# Fitting a minibinder to a bacterial oxidase domain

A phenylalanine stands out from a hydrophobic helix of the target, a bacterial pyridoxamine 5'-phosphate oxidase putative domain-containing protein. Helices 1 and 2 of a 64-residue minibinder close around this ring, while helix 3 and an acidic tail reach across neighbouring strands and loops.

Target sequence: MQMISNQEKYINLSTRKRDGSFVNTPVWFAQEGETNDYYVFSLMNVGKVKRIRNYPEVKVGICTYSGKPKGGWSYAVANLVDEPETIKVAYSILRKKYGIMFRIGDFFSWIKGTYHKRQIIKFSMS

Starting binder: SNFKSDEEAEAHLKLVKKALLKAKKDGDYEKLNIIFRKAVKVFFGGDKEEQRILLGELDDDDNQ

Here is the predicted structure of the unmutated complex.
Amino acid sequence: MQMISNQEKYINLSTRKRDGSFVNTPVWFAQEGETNDYYVFSLMNVGKVKRIRNYPEVKVGICTYSGKPKGGWSYAVANLVDEPETIKVAYSILRKKYGIMFRIGDFFSWIKGTYHKRQIIKFSMS
Amino acid sequence: SNFKSDEEAEAHLKLVKKALLKAKKDGDYEKLNIIFRKAVKVFFGGDKEEQRILLGELDDDDNQ
């Protein structure tokens, strides 16, 4: 079992397409305590969310903000989180990790009308 | 961030929020877009990918 250090800023969330190929998307992430559980947010109804809904087995690896790999890949299982209390916890953890930058993102999302169109993704390391 | 401290970033964000809210209230969507793009550039630099990560927008929608 490999853990991803919560000191890292970005990971590629690699999600599977129908043809078996993977799409890498650089994302922010936050670890829930010192567990194997991690949270990511995204807009709802984008490619990564649709792919996870169909193929929950994913790969994760640390990367630069542009997606350039900085290490190897680890396998995980991703789930779309719809339970309100879990969503609240996930954003709390993400906001704590990324600080003012997350708060800036929150405000801009609100201005753009996308604040309530976000999806929490939980992934658990295998 | 282009700021030396969280306090400096917070102060700048307060000013940007005020300007954006005024443009939105006035229905001046051209000005709102200009202020938004400038603010994103100030806080995140000119890097599109980092800006999109922040907003959760980065993905390709042709991935079925």

All structures and binding effects here are computed, not measured. The central ring is target Phe108, and residues not labelled as the target's belong to the binder. Each mutant is made from the running best, initially the starting design.

## Helix 2, helix 3 and the tail

The first mutant combines Ala39→Phe and Asn63→Gln. Ala39, in helix 2, sits against target Phe108, and Asn63, in the tail, against target Lys17. Per the model, the pair probably lowers affinity, so the starting design stays. No reliable pose emerges. A ring at 39 may crowd target Phe108, but neither mutation is tested alone.

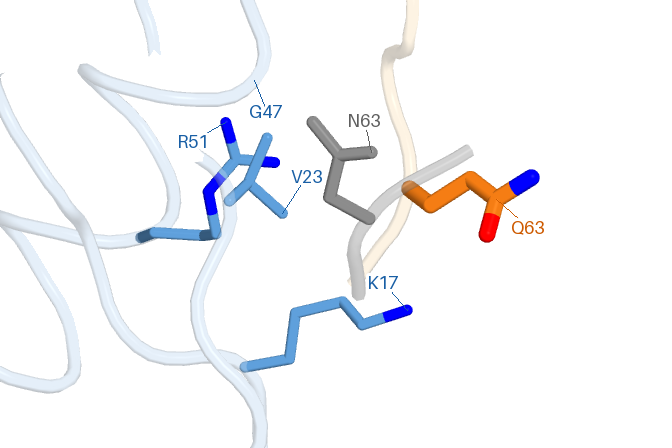
Asn63→Gln near target Lys17, Val23, Gly47 and Arg51, with the old side chain gray, the new one orange and target residues blue. Dashes in these pictures mark polar contacts in a single prediction; the text goes by what most predictions agree on, which may be fewer bonds.

Glu50→Gln neutralizes a helix 3 residue that forms a salt bridge with target Lys9 and a hydrogen bond with target Tyr10. It is predicted to make a far better binder and becomes the running best. The pose shifts: Gln50 lies against target Trp28 and Phe41, Phe44 reaches that same tryptophan, and Asp47 leaves target Tyr65. A neutral amide probably costs less to bury among aromatic rings than a carboxylate.

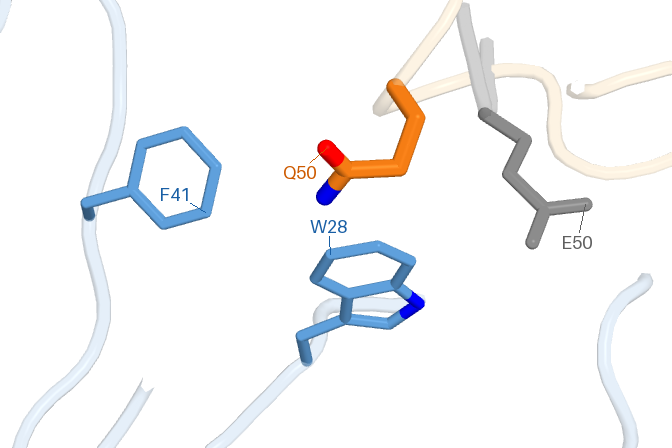
Glu50→Gln with target Trp28 and Phe41.

Asp61→Glu lengthens a tail residue whose backbone hydrogen-bonds to target Arg51. Predicted affinity matches the running best, so Asp61 stays. Glutamate adds a contact with target Val23 and keeps the hydrogen bond, which presumably depends little on side-chain length.

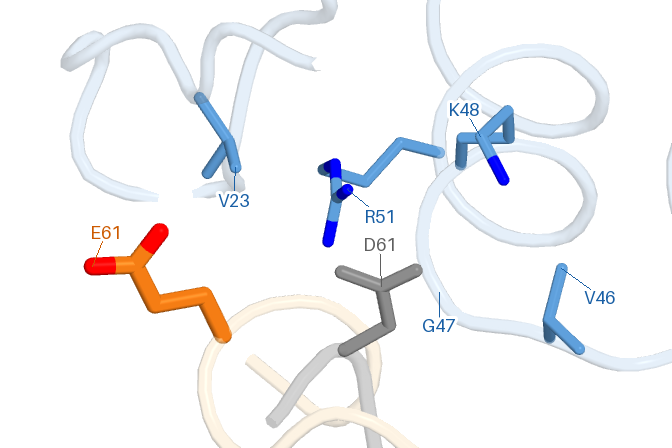
Asp61→Glu near target Val23, Lys48 and Arg51.

## Along the target's hydrophobic helix

Phe44→Lys replaces a helix 2 ring nestled among target Trp28, Met101, Ile104, Gly105 and Phe108. Modelled affinity afterwards is sharply reduced, and the mutant is dropped. The binder cannot be placed with confidence. Lysine probably fills this hollow poorly and brings a charge into nonpolar surroundings.

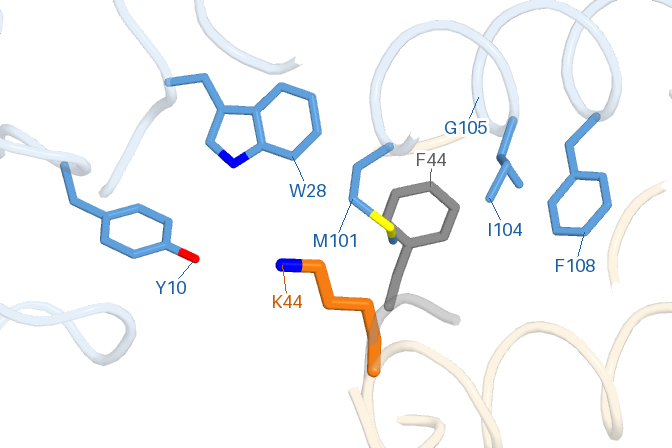
Phe44→Lys among target Trp28, Met101, Ile104 and Phe108.

Leu54→Ala comes with Asp62→Gly. Leu54, in helix 3, touches target Gly105, Phe108 and Ser109, while Asp62 only grazes the region around target Val46. The model suggests that affinity probably does not change, and neither is kept. Ala54 still meets target Phe108 and Gly62 has no lasting partner, so both original side chains appear dispensable.

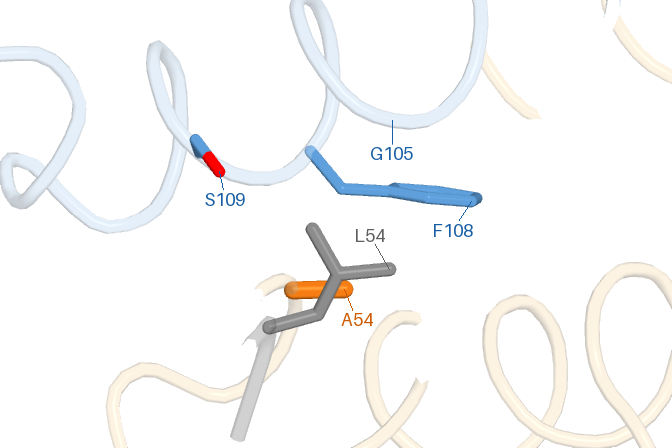
Leu54→Ala with target Gly105, Phe108 and Ser109.

Ala39→Leu enlarges a side chain facing target Phe108. Against the running best, it is predicted to give a poorer binder, so alanine stays. Leu39 touches the same ring, but Val16 loses contact with it. Together with the earlier phenylalanine mutant, this suggests that position 39 has little spare room.

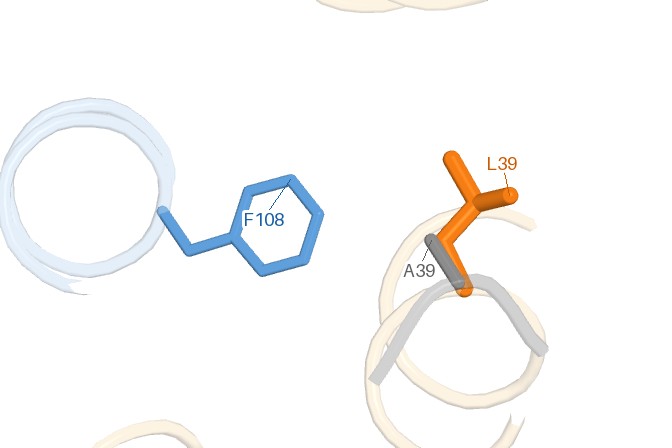
Ala39→Leu beside target Phe108.

Leu13→Arg alters a helix 1 residue resting on target Ile104. Computed affinity falls far below the running best, which stands. The binder adopts a different pose, with Arg13 against target Trp110. The original nonpolar contact probably cannot accommodate a charged group.

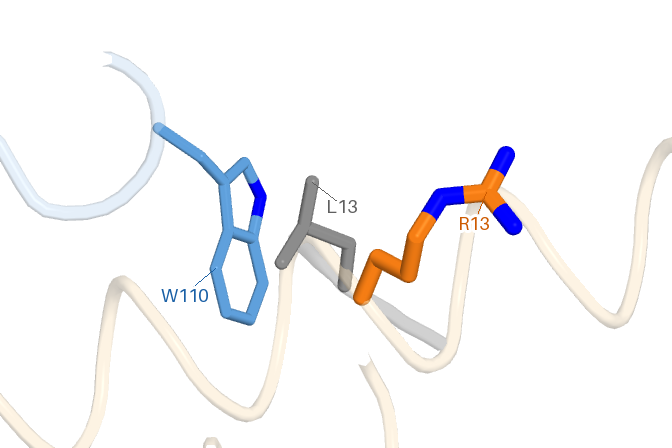
Leu13→Arg with target Trp110.

Phe44→Trp expands the ring lying between target Trp28 and the hydrophobic helix. Predicted affinity is essentially unchanged, and Phe44 stays. Trp44 keeps target Met101, Ile104, Gly105 and Phe108 but loses target Trp28. The hollow seems to accept a larger aromatic without rewarding it.

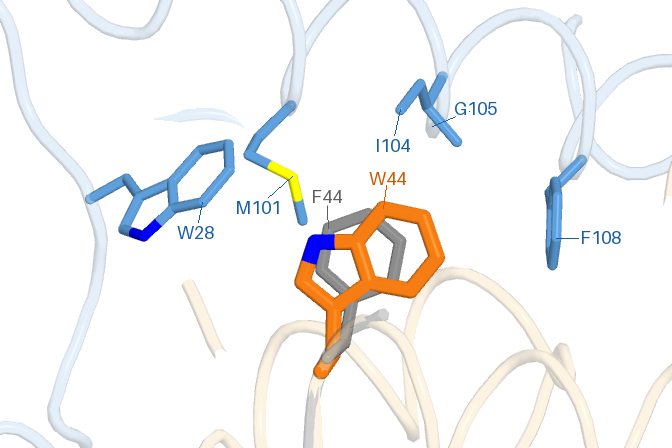
Phe44→Trp among target Trp28, Met101, Ile104 and Phe108.

Phe44→Leu and Ile53→Ala shrink both that ring and a helix 3 residue lying on target Phe41 and Ser42. Per the model, the pair probably lowers affinity greatly, and it is discarded. No dependable pose is found. Lost hydrophobic packing is a plausible cause, though this mutant cannot say at which position.

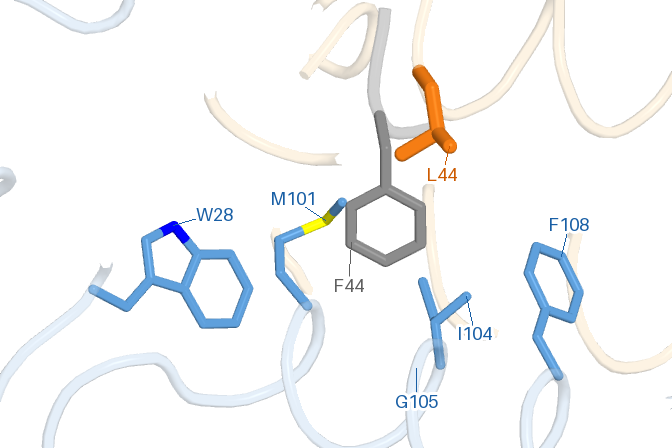
Phe44→Leu with target Trp28, Met101, Ile104 and Phe108.

## Helix 1 and the aromatic contacts

Leu13→Val and Lys17→Ala shorten helix 1 residues that touch target Ile104 and Phe107, respectively. The mutant is expected to bind about as well as the running best and is not adopted. Val13 meets target Ile104 and Phe108, and Ala17 still reaches target Phe107, suggesting that this contact does not need lysine's charge.

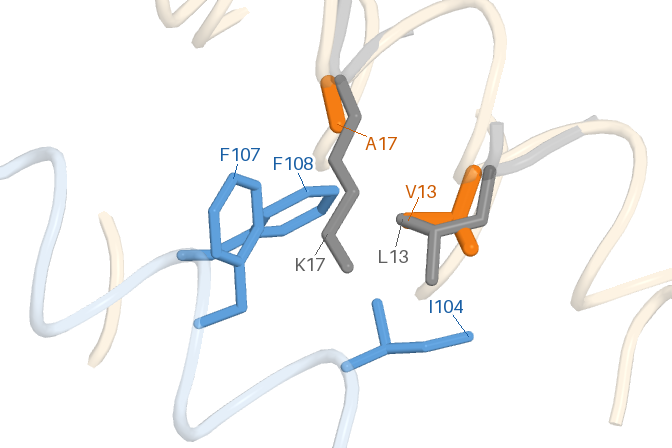
Leu13→Val and Lys17→Ala with target Ile104, Phe107 and Phe108.

Gln50→Met is paired with Leu58→Glu. Gln50 contacts target Trp28 and Phe41, and Leu58, in the tail, contacts target Val46. Modelled affinity is level with the running best, which is retained. Met50 keeps both aromatic partners, while Glu58 merely brushes target Asn45. Position 50 may need a neutral, flexible chain more than an amide specifically.

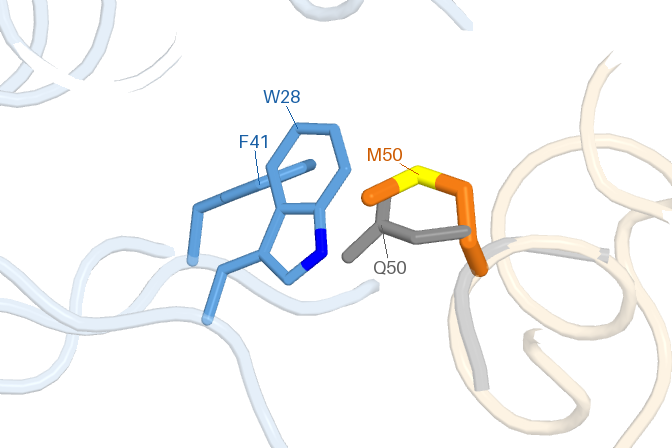
Gln50→Met with target Trp28 and Phe41.

Lys17→Phe puts a ring where lysine leans on target Phe107. Expected affinity is greatly reduced, so Lys17 stays. Phe17 touches target Phe107 and Phe108, but Ser1, Glu10 and Val16 lose target Met101, Ile100 and Phe108, respectively. The rigid ring may gain local contact by unseating the rest of helix 1.

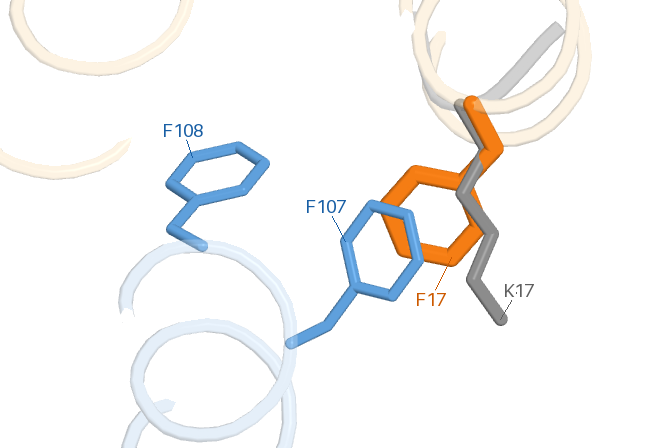
Lys17→Phe with target Phe107 and Phe108.

Phe44→Leu, now alone, puts a branched aliphatic chain in place of the ring between target Trp28 and Phe108. According to the model, it probably weakens binding severely, and Phe44 stays. The pose is uncertain, but this mutation suffices for a large loss without Ile53→Ala. Since tryptophan is tolerated, the hollow likely needs aromatic size and shape as well as hydrophobicity.

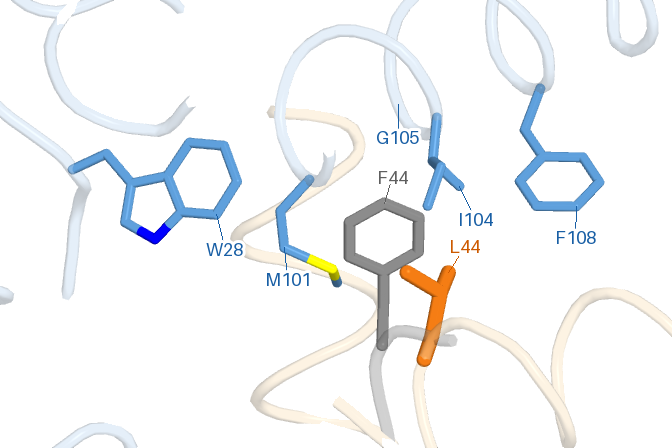
Phe44→Leu among target Trp28, Met101, Gly105 and Phe108.

Lys17→Gln and Val40→Ala change neighbours of target Phe107 and Phe108, in helices 1 and 2 respectively. The pair is predicted to make a much poorer binder and is set aside. Gln17 keeps its partner, but Ala40 scarcely reaches target Phe108, and Leu54 leaves target Gly105. Lost valine packing is a reasonable explanation, although the glutamine may also contribute.

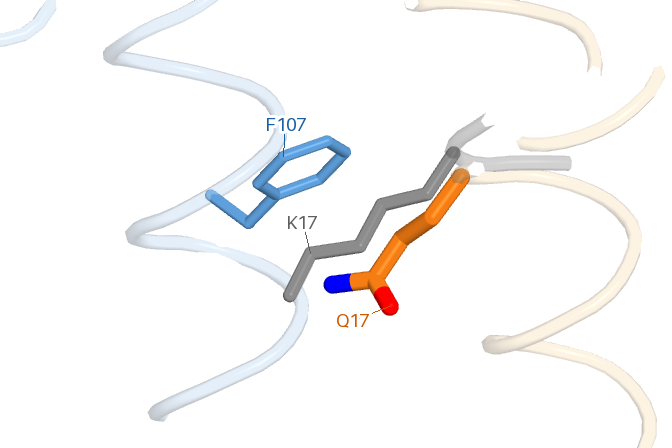
Lys17→Gln beside target Phe107.

## Around target Lys112 and helix 3

Leu13→Phe and Phe36→Leu exchange side chains between helices 1 and 2. Leu13 touches target Ile104, and Phe36 touches target Phe108, Ile111 and Lys112. Predicted affinity increases, and this mutant becomes the running best. Phe13 spans target Ile104, Phe107 and Phe108, while Leu36 keeps its predecessor's partners. Leu20 gains target Phe107 and Ile111, and Asn33 hydrogen-bonds to target Lys112. The helices probably fit more closely, with the credit belonging to the pair.

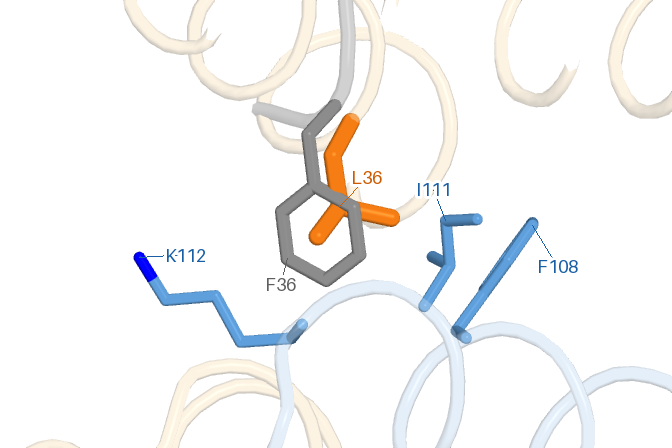
Phe36→Leu with target Phe108, Ile111 and Lys112.

Glu49→Trp and Gln50→Trp place adjacent rings in helix 3. Glu49 touches target Thr25 and forms a salt bridge with target Lys48, while Gln50 rests on target Trp28 and Phe41. Computed affinity is reduced, and neither is kept. Trp49 meets target Thr25 and Pro26. Trp50 meets target Tyr10 and Trp28 and hydrogen-bonds to the backbone of target Tyr65. These gains may not repay the lost salt bridge and the lost contact with target Phe41.

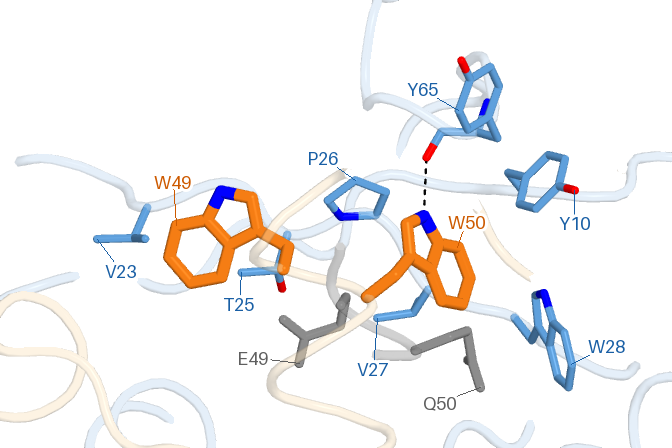
Glu49→Trp and Gln50→Trp near target Tyr10, Thr25, Pro26, Trp28 and Tyr65.

Leu36→Lys changes the residue lying against target Phe108, Ile111 and Lys112. Per the model, it probably lowers affinity steeply, so Leu36 stays. Lys36 keeps those neighbours and hydrogen-bonds to the backbone of target Phe108, while Leu20 loses target Ile111. Partly burying a positive charge near target Lys112 likely costs more than the bond returns.

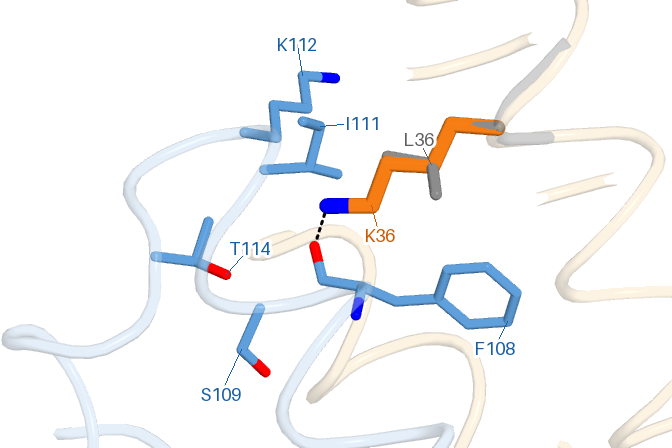
Leu36→Lys with target Phe108, Ile111 and Lys112.

Asn33→Gly accompanies Asp62→Asn. Asn33, in helix 2, hydrogen-bonds to target Lys112, and the Asp62 backbone to target Arg51. Binding is predicted to be about unchanged, and the running best stands. Gly33 has no stable contact, and Asn62 only skims target Lys17. The lost bonds probably add little because water competes for polar groups at the rim.

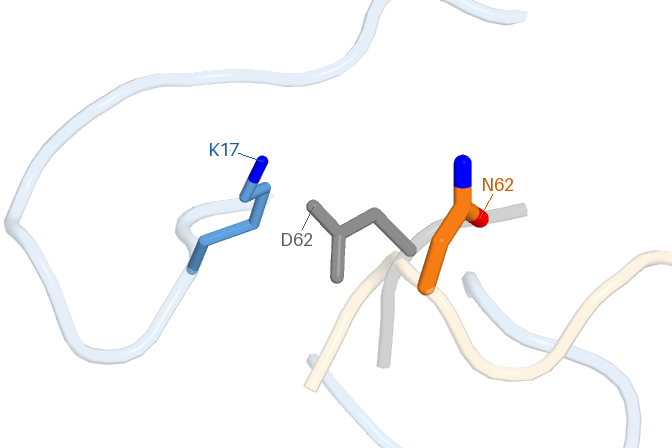
Asp62→Asn near target Lys17.

Leu54→Glu and Leu55→Tyr alter the end of helix 3. Leu54 touches target Gly105 and hydrogen-bonds through its backbone to target Thr114, while Leu55 lightly contacts target Lys112 and Thr114. Modelled affinity decreases, and both leucines stay. Glu54 remains on target Gly105 without the backbone bond, Tyr55 rests on target Lys112, and Gln50 loses target Phe41. As alanine was tolerated at 54, charge beside the hydrophobic helix may be the problem, though tyrosine's effect cannot be separated.

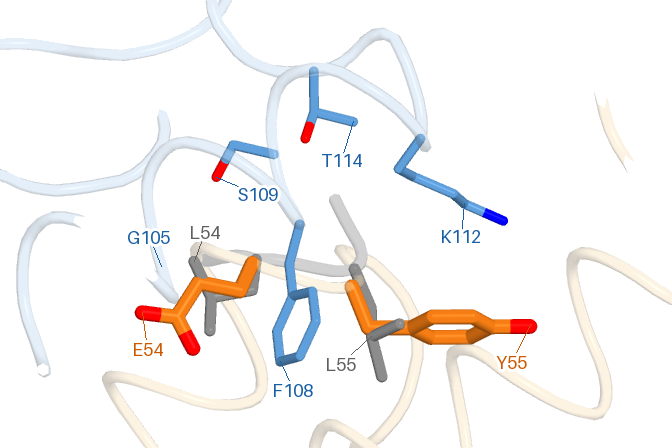
Leu54→Glu and Leu55→Tyr with target Gly105, Phe108, Lys112 and Thr114.

## The whole interface

The best design of the series carries Leu13→Phe, Phe36→Leu and Glu50→Gln, and is predicted to bind far better than the start.

Final binder: SNFKSDEEAEAHFKLVKKALLKAKKDGDYEKLNIILRKAVKVFFGGDKEQQRILLGELDDDDNQ

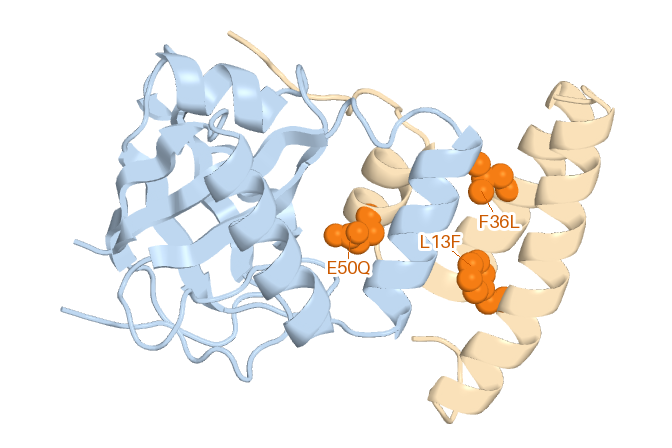
The final complex, with the target pale blue, the binder pale orange and side chains that differ from the start as orange spheres.

The predictions favor a close nonpolar fit around target Phe108 and its helix. Binder position 44 needs an aromatic ring, either phenylalanine or tryptophan. Phenylalanine at 13 with leucine at 36 is the preferred pairing, supported by a small residue at 39 and probably valine at 40. Against target Trp28 and Phe41, position 50 does best with a neutral, flexible side chain such as glutamine or methionine.

The tail tolerates several substitutions, but the predictions argue against positive charge at 13, 36 and 44, and against negative charge at 50 and possibly 54. They also disfavor extra bulk at 39 and phenylalanine at 17, where a side chain can touch the target yet cost its neighbours their contacts.